# An antibody Fv against an Anopheles lipid-recognition protein

This site posed a problem of mixed chemistry: a binder had to cover exposed hydrophobic side chains while satisfying the polar backbone of a strand and the charges around it. The target was an MD-2-related lipid-recognition domain-containing protein from Anopheles. All structures and binding outcomes were computed, not measured.

Target: MLPNYSVSSYSAENTFNCTLRSSEEIEGPLKYTATIQRCEMDLSKCEFFNTIETDALCELFSDPTFTARFLNSVSPPLTCPTKPGDYVFLNNKWDLSAVVRLPGSAYRWNIVTTVDQIATGRTVFCSEMMARIVVLRKKSNRIKH

Starting Fv: VH: EVQLVESGGGLVQPGGSLRLSCAASGFFVSSSQIHWVRQAPGKGLEWVASIYSKTGATSYADSVKGRFTISADTSKNTAYLQMNSLRAEDTAVYYCARNFFIAFAYWGQGTLVTVSS VL: DIQMTQSPSSLSASVGDRVTITCRASQSIDDNLAWYQQKPGKAPKLLIYSADLLLSGVPSRFSGSRSGTDFTLTISSLQPEDFATYYCQQEGFPPPTFGQGTKVEIK

Here is the predicted structure of the unmutated complex.
């Protein structure tokens, strides 16, 4: 069963607003997977590009370098076990340059993100994003919805 | 505990074939990207092939395209590297590896393939 | 493909020395660089991912840094167990590519 969640916006400054809502306690350990496809601009062809995978998501919730890059605005903080409630991201920065490089504006990118409970195989979070990376004033690559 | 165990290496003549196995435990091959990386004696590391069983995607280094095939049997939690038309330059220790983020944190012990007349 | 050039190819050092190994990418890879340690007869061991993030359990004497397309692995005070070959690796744009390695030997 997937917990309730919503994403309200994604800005040109590589930030997003989101409320992750869970009605239940989510036990670790947790596996994070992002499956990345590279698509033609007209979406006529998409092909596998790469994955980002970690079984150590729970440990990363308490890693100050990781949280500064990816979980820098969430309130309350994510932990394992993840207690029921609303986890609010306000202008959360997403620094993809620390994890994967998505080349330039020639493509559109499909990113399917899942979080699974390792012990049960149950998916507790799933999202799909289609994005285009634009170069803004010599900044790092950014993903937009 | 994540563990990868390679097997199937050995001595083979040029033009021959060999199949390597990578038996996985502590995670599911069906939901992970698996890689083969080789190291010729006294040389550095060279990526060979990858499979992501969830989408069926495969990729190969140019040096092995058309000769090597990566596959997986999810019911056995095992990945394979079928190596055909072997050449002397394919002589190496072959490792299987699994991602942490996009880097390779989990490695097997390696299996030696020797291609020699 | 993105070429990774390591320097030096080898170095000799004593226990307690500060050791610096560099890796240059042929084009921008942002922070998408890993460092590995390999001892003879063993598989590589991941030390650092995303240029400067230490894998859990790796001693704090290891550190990584980036300046543009130049990446540095530093061992602040070399220990006997640190004599090994070190590799950088990028996955900023597939296929993954490795540097040729740097062998760290006892003086």
């Amino acid at each position: 069963m997937l917990p309730n969640y919503s994403v309200s916006s994604y800005s040109a400054e590589n930030t997003f607003n989101c409320t992750l809502r869970s009605s239940e306690e989510i036990e670790g350990p947790l596996k994070y997977t992002a499956t990345i496809q590279r698509c033609e601009m007209d979406l006529s062809k998409c092909e596998f590009f790469n994955t980002i995978e970690t079984d150590a998501l729970c440990e990363l919730f308490s890693d100050p370098t990781f949280t500064a890059r990816f979980l820098n605005s969430v309130s309350p903080p994510l932990t394992c076990p993840t207690k029921p409630g609303d986890y609010v991201f306000l202008n959360n920065k997403w620094d993809l340059s620390a994890v994967v490089r998505l080349p330039g504006s020639a493509y559109r990118w499909n990113i399917v993100t899942t979080v699974d409970q390792i012990a049960t195989g149950r998916t507790v979070f799933c999202s799909e994003m289609m994005a285009r990376i634009v170069v803004l004033r010599k900044k790092s690559n950014r993903i937009k919805h | 505990e994540v563990q990868l165990v390679e097997s199937g290496g050995g001595l083979v003549q040029p033009g021959g074939s060999l199949r390597l196995s990578c038996a996985a435990s502590g995670f599911f091959v069906s939901s992970s990207q698996i890689h083969w990386v080789r190291q010729a004696p006294g040389k550095g590391l060279e990526w060979v092939a990858s499979i992501y069983s969830k989408t069926g995607a495969t990729s190969y280094a140019d040096s092995v395209k058309g000769r090597f095939t990566i596959s997986a049997d999810t019911s056995k939690n095992t990945a394979y590297l079928q190596m055909n038309s072997l050449r002397a330059e394919d002589t190496a220790v072959y490792y299987c590896a699994r991602n942490f983020f996009i880097a390779f944190a989990y490695w097997g012990q390696g299996t030696l393939v020797t291609v020699s007349s | 493909d993105i070429q990774m050039t390591q320097s030096p190819s080898s170095l000799s050092a004593s226990v307690g020395d500060r050791v610096t190994i560099t890796c240059r990418a042929s084009q921008s890879i942002d922070d998408n660089l890993a460092w590995y340690q390999q001892k003879p007869g063993k598989a590589p061991k991941l030390l650092i991912y995303s240029a400067d993030l230490l894998l859990s359990g790796v001693p704090s004497r290891f550190s990584g840094s980036r300046s543009g397309t130049d990446f540095t692995l530093t061992i602040s005070s070399l220990q006997p167990e640190d004599f090994a070959t070190y590799y950088c690796q990028q996955e900023g744009f597939p296929p993954p590519t490795f540097g040729q390695g740097t062998k760290v030997e006892i003086k």

HC and LC mark the binder's heavy and light chains, each numbered sequentially; residues without a prefix are the target's. Each mutant was made from the incumbent, the best design so far, and compared with it.

## The charged flanks and the HC CDR3 tip

The first mutant put isoleucine in place of both HC Arg98 and HC Asn99, proline in place of LC Asp30 and threonine in place of LC Ser50. The originals had, respectively, paired with Asp55, lain against Glu53, paired with Arg101 and hydrogen-bonded to the Ala98 backbone. The model said this greatly weakened the interface. No reliable pose emerged, and no single replacement could be blamed.

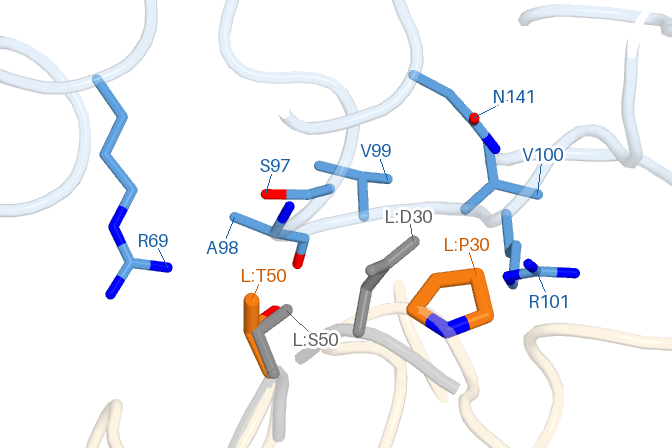
LC Pro30 and LC Thr50 overlaid on the earlier pose near Ala98 and Arg101, with old side chains gray, new ones orange and target residues blue. In every panel, a dashed line is a polar contact in that particular model; the description keeps to bonds found in a majority of the models.

Next came threonine in place of HC Phe101, which nestled among Ile52, Thr54, Leu60 and Phe66, and tryptophan in place of LC Pro94, which touched Phe49. Where these replacements were made, predicted affinity fell steeply. The binder found no convincing seat, perhaps because threonine covered that hydrophobic patch poorly.

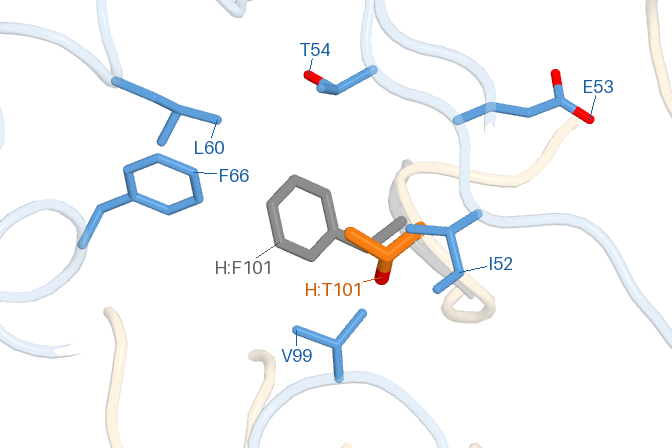
HC Thr101 overlaid on the earlier pose near Ile52, Leu60 and Phe66.

## Along the target strand

Valine went in place of HC Gln33, which touched Phe48 and hydrogen-bonded to Asn50 and Thr51, and lysine in place of HC Asn99, beside Glu53. Upon these replacements, the complex was predicted to form less readily. Valine rested on Thr51 and lysine bonded to Asn50, apparently poor compensation for the glutamine's bonds and others lost at Lys31 and Thr35.

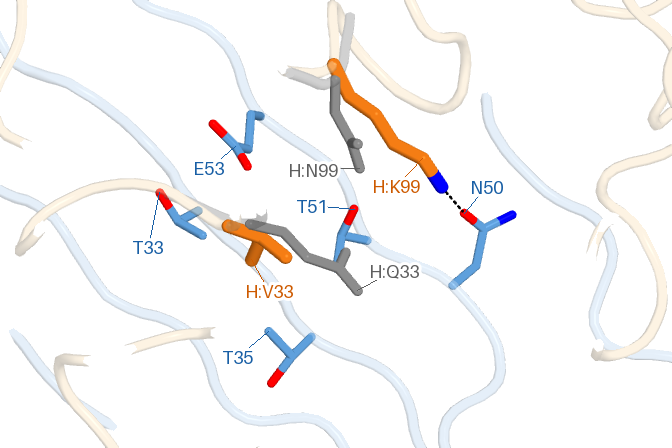
HC Val33 and HC Lys99 near Asn50 and Thr51, with the old binder overlaid on the new pose.

Glycine was put in place of both HC Ser31, a hydrogen-bond partner of Lys31, and HC Phe101 on the hydrophobic patch. This mutant showed greatly reduced predicted binding. Its pose was uncertain; glycine probably left the patch bare and the loop looser.

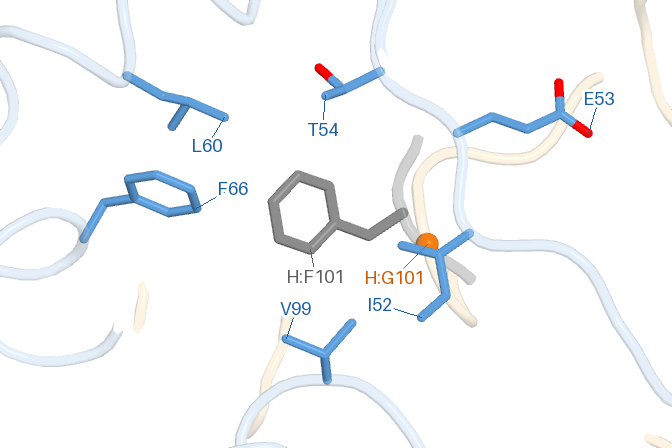
HC Gly101 overlaid on the earlier pose near Ile52, Thr54 and Leu60.

Methionine in place of HC Gln33, on the strand, came with aspartate in place of LC Ser28, asparagine in place of LC Tyr49 and serine in place of LC Phe93. Those LC residues had, respectively, bonded to Arg101, grazed Leu60 and covered Phe49 and Pro103. Against the incumbent, this was a far weaker predicted binder. It had no dependable pose, plausibly from losing polar and aromatic contacts together.

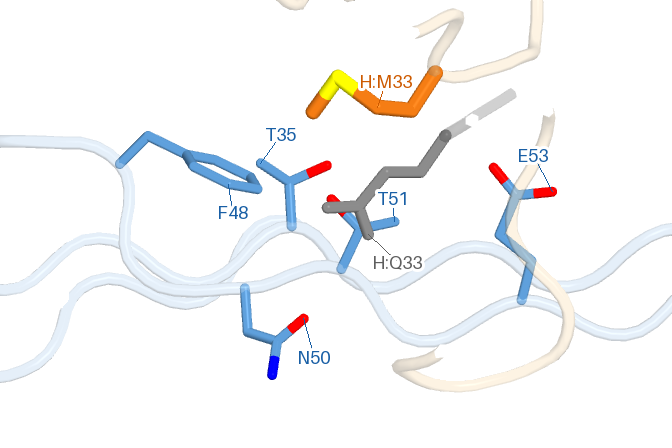
HC Met33 near Phe48, Asn50 and Thr51.

## The CDR1 loops and HC CDR2

Leucine went in place of HC Ser32, which bonded to Lys31, and methionine in place of LC Asp31, which met Ser97 and Ala98. The model said the interface stayed about as strong. Both newcomers only brushed the target, suggesting that the old contacts contributed little.

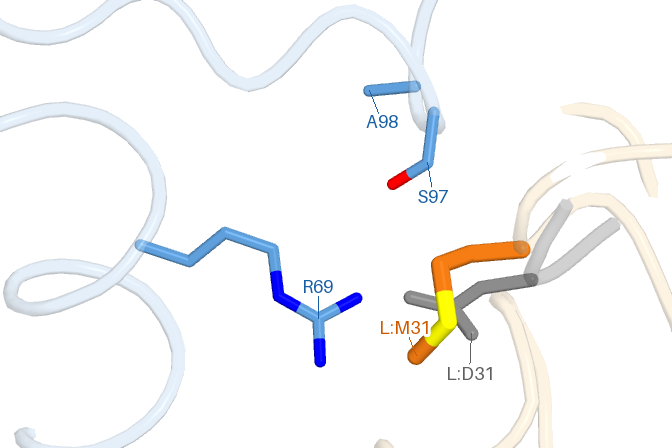
LC Met31 near Arg69, Ser97 and Ala98.

Proline in place of the strand-binding HC Gln33 accompanied serine in place of LC Asp31, beside Ser97. With this pair, computed affinity dropped sharply. No pose was trustworthy. Proline was the likelier culprit, since it lacks both glutamine's amide and a backbone NH.

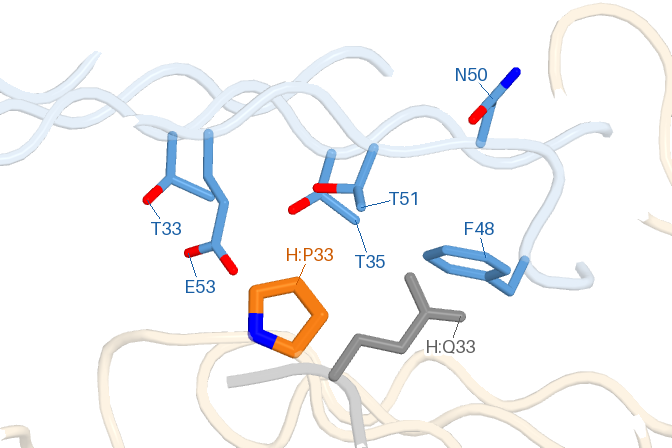
HC Pro33 near Asn50, Thr51 and Glu53.

Next were proline in place of HC Thr55, which skimmed Thr35 and Phe48, and alanine in place of LC Ser28, whose backbone bonded to Arg101. The modelled complex formed less readily. Alanine kept that bond and proline settled on Phe48, but HC Gln33 lost Phe48 and Asn50, which may have outweighed the gain.

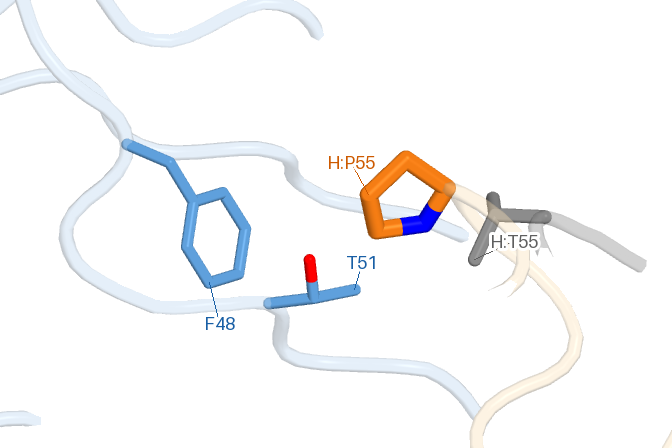
HC Pro55 near Phe48 and Thr51, with the old binder overlaid on the new pose.

## Around the Ile52 and Leu60 patch

Leucine went in place of HC Phe101, on the patch, and alanine in place of LC Glu91, which scarcely reached Asn50. This mutant showed improved predicted binding and became the incumbent, carrying both replacements forward. Leucine held Ile52, Thr54 and the backbone bond to Glu53, the alanine backbone bonded to Asn50, and LC Asp31 gained a salt bridge to Arg69. Either a better aliphatic fit or removal of a poorly satisfied carboxylate could explain the gain.

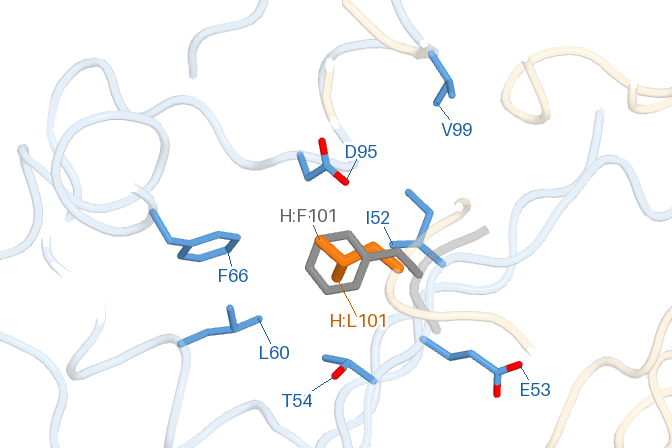
HC Leu101 near Ile52, Glu53 and Thr54.

Threonine in place of HC Phe100, which lay on Thr54 and Leu60, came with lysine in place of HC Leu101, on Ile52 and Thr54. Relative to the new incumbent, this was a much weaker predicted binder. It could not be placed reliably, probably because burying a charge on this patch is costly.

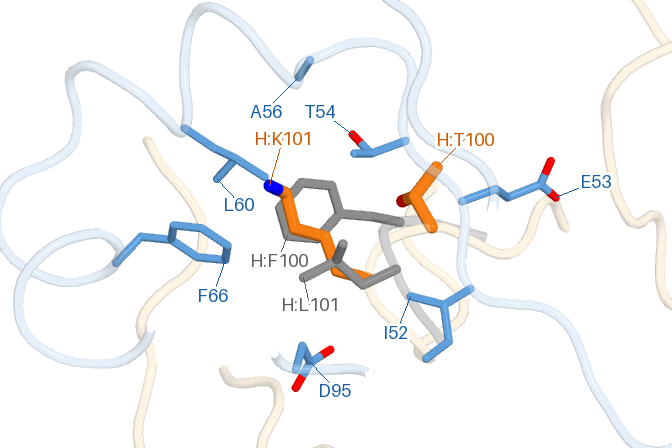
HC Thr100 and HC Lys101 overlaid on the earlier pose near Ile52, Thr54 and Leu60.

Glutamine went in place of HC Tyr52, which bonded to Thr35 and leaned on Phe48 and Thr51, and leucine in place of HC Phe100, over Leu60. The model said this severely weakened the interface. No clear pose remained; I suspected the lost tyrosine ring, whose flat surface glutamine cannot supply.

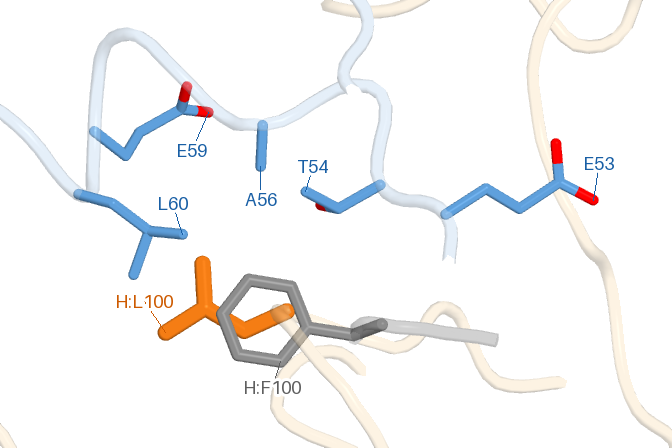
HC Leu100 near Thr54 and Leu60.

Then came lysine in place of HC Ser31, backbone-bonded to Lys31, and leucine in place of HC Ile102, which grazed Thr51 and Ile52. Where these were made, predicted affinity was roughly preserved. Leucine pressed against Ile52 while lysine made only glancing contacts, possibly an even trade.

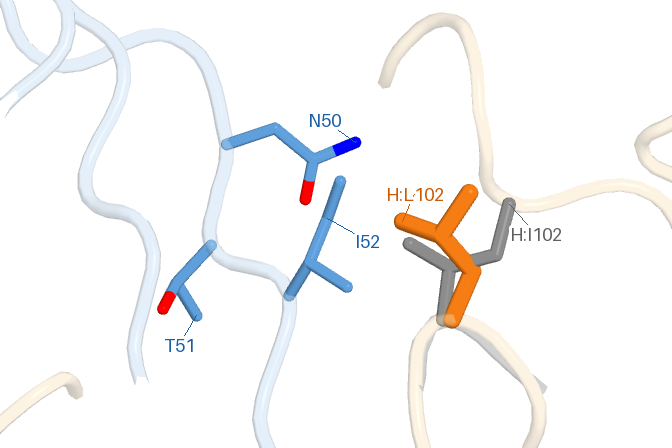
HC Leu102 near Thr51 and Ile52.

Glycine in place of HC Phe100, on Thr54 and Leu60, accompanied leucine in place of LC Asp52, salt-bridged to Arg69. Upon these changes, the modelled complex formed about as readily. The pose shifted, glycine bonded backbone to backbone with Glu53, and leucine found no steady partner. The ring thus seemed dispensable, at least when the binder could resettle.

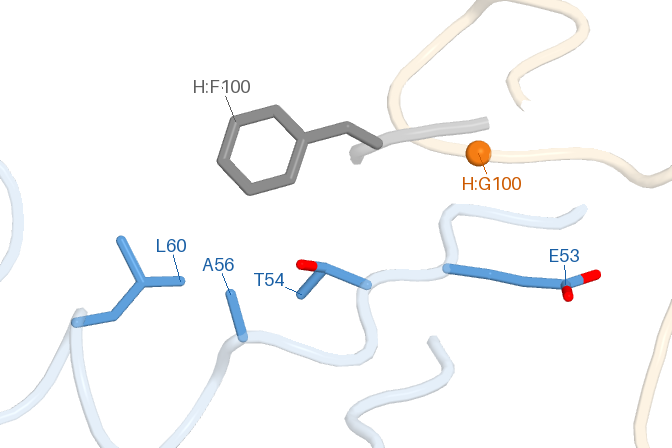
HC Gly100 near Glu53, Thr54 and Leu60.

Aspartate went in place of HC Gly26, which skimmed Asp55, and valine in place of HC Leu101, on Ile52 and Thr54. This mutant showed reduced predicted binding. Aspartate only brushed Ile118. Valine kept the Glu53 bond but exchanged the patch for Val99, perhaps being too short to fill leucine's seat.

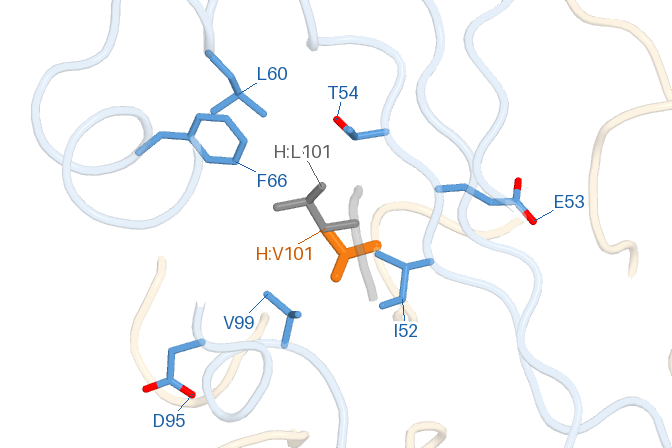
HC Val101 near Ile52, Glu53 and Val99.

Glycine in place of HC Arg98, the partner of Asp55, joined tryptophan in place of HC Leu101 on the patch. Lysine also went in place of both LC Tyr49, which grazed Leu60 and Phe66, and LC Leu53, which lay on Thr65, Arg69 and Phe70. This version of the incumbent was a far weaker predicted binder. In a shifted pose, tryptophan moved to Phe48 and Thr51, HC Tyr52 lost both, and the other newcomers held nothing steadily. The indole may have been too bulky for the patch.

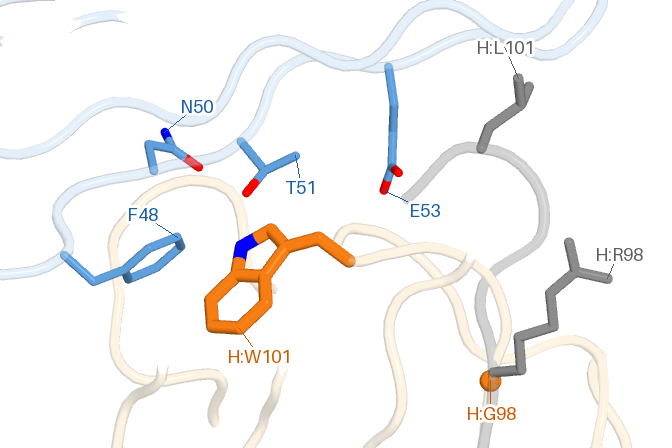
HC Trp101 and HC Gly98 with Phe48, Thr51 and Glu53, the old binder overlaid on the new pose.

## LC CDR3 and the Phe48 and Phe49 surface

Proline went in place of HC Lys54, which brushed Thr114 and Asp116, and glycine in place of LC Asp30, paired with Arg101. With them came phenylalanine in place of LC Gly92, backbone-bonded to Asn50, and leucine in place of LC Pro94, on Phe49 and Asn50. The model said this strengthened the interface, and all four passed into the new incumbent. Phenylalanine kept the Asn50 bond while covering Phe49, Ala98 and Val99, and leucine lay against Phe48 and Asn50. Proline and glycine touched little, so added hydrophobic burial was the likeliest reason, though no replacement was tested alone.

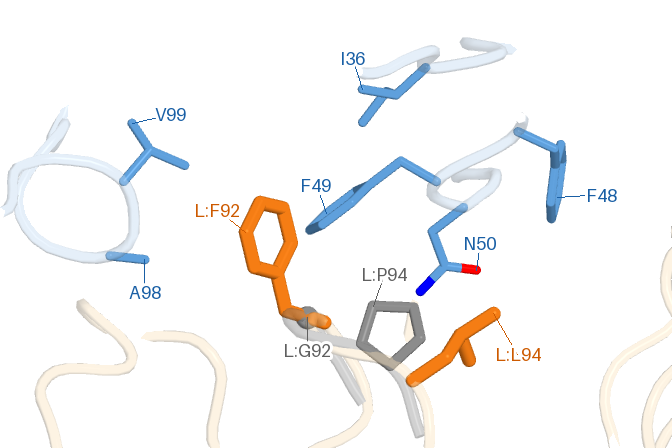
LC Phe92 and LC Leu94 near Phe48, Phe49, Asn50 and Val99.

Valine in place of LC Tyr49, which skimmed Leu60, Asp63 and Phe66, came with glutamine in place of LC Phe93, on Phe49 and Ala98. Where both were made, predicted affinity plunged. No credible pose emerged, and the loss of either ring could have been responsible.

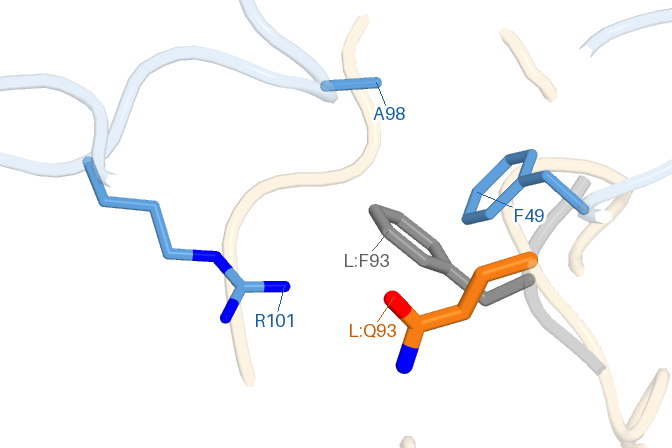
LC Gln93 overlaid on the earlier pose near Phe49 and Ala98.

## What this surface wanted

The best design carried HC Pro54, HC Leu101, LC Gly30, LC Ala91, LC Phe92 and LC Leu94. It was predicted to bind far better than the start, with a confidently modelled interface.

Final Fv: VH: EVQLVESGGGLVQPGGSLRLSCAASGFFVSSSQIHWVRQAPGKGLEWVASIYSPTGATSYADSVKGRFTISADTSKNTAYLQMNSLRAEDTAVYYCARNFLIAFAYWGQGTLVTVSS VL: DIQMTQSPSSLSASVGDRVTITCRASQSIGDNLAWYQQKPGKAPKLLIYSADLLLSGVPSRFSGSRSGTDFTLTISSLQPEDFATYYCQQAFFLPPTFGQGTKVEIK

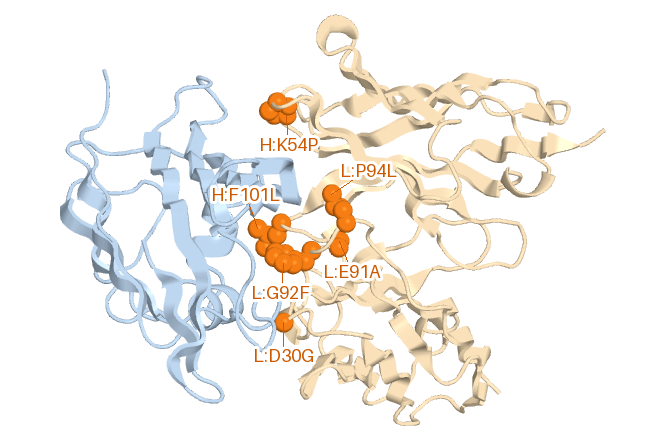
The final complex, with the target pale blue, the binder pale orange and side chains that differ from the start as orange spheres.

The predictions favored a hydrogen-bonded grip on the strand from Asn50 to Glu53, with hydrophobic cover on either side. HC Gln33 supplied an amide, and the backbones of HC Leu101, LC Ala91 and LC Phe92 added bonds. Leucine or phenylalanine suited HC position 101, while HC Tyr52, LC Phe92, LC Phe93 and LC Leu94 gave Phe48 and Phe49 aromatic and aliphatic partners. At the rim, HC Arg98 paired with Asp55, whereas the salt bridges from LC Asp30 and LC Asp52 appeared expendable.

The predictions disfavored mutants with small, polar, charged or oversized residues at HC position 101, and those lacking HC Gln33, HC Tyr52, HC Arg98, or LC Tyr49 together with LC Phe93. Because replacements always came in groups, these preferences remained inferences.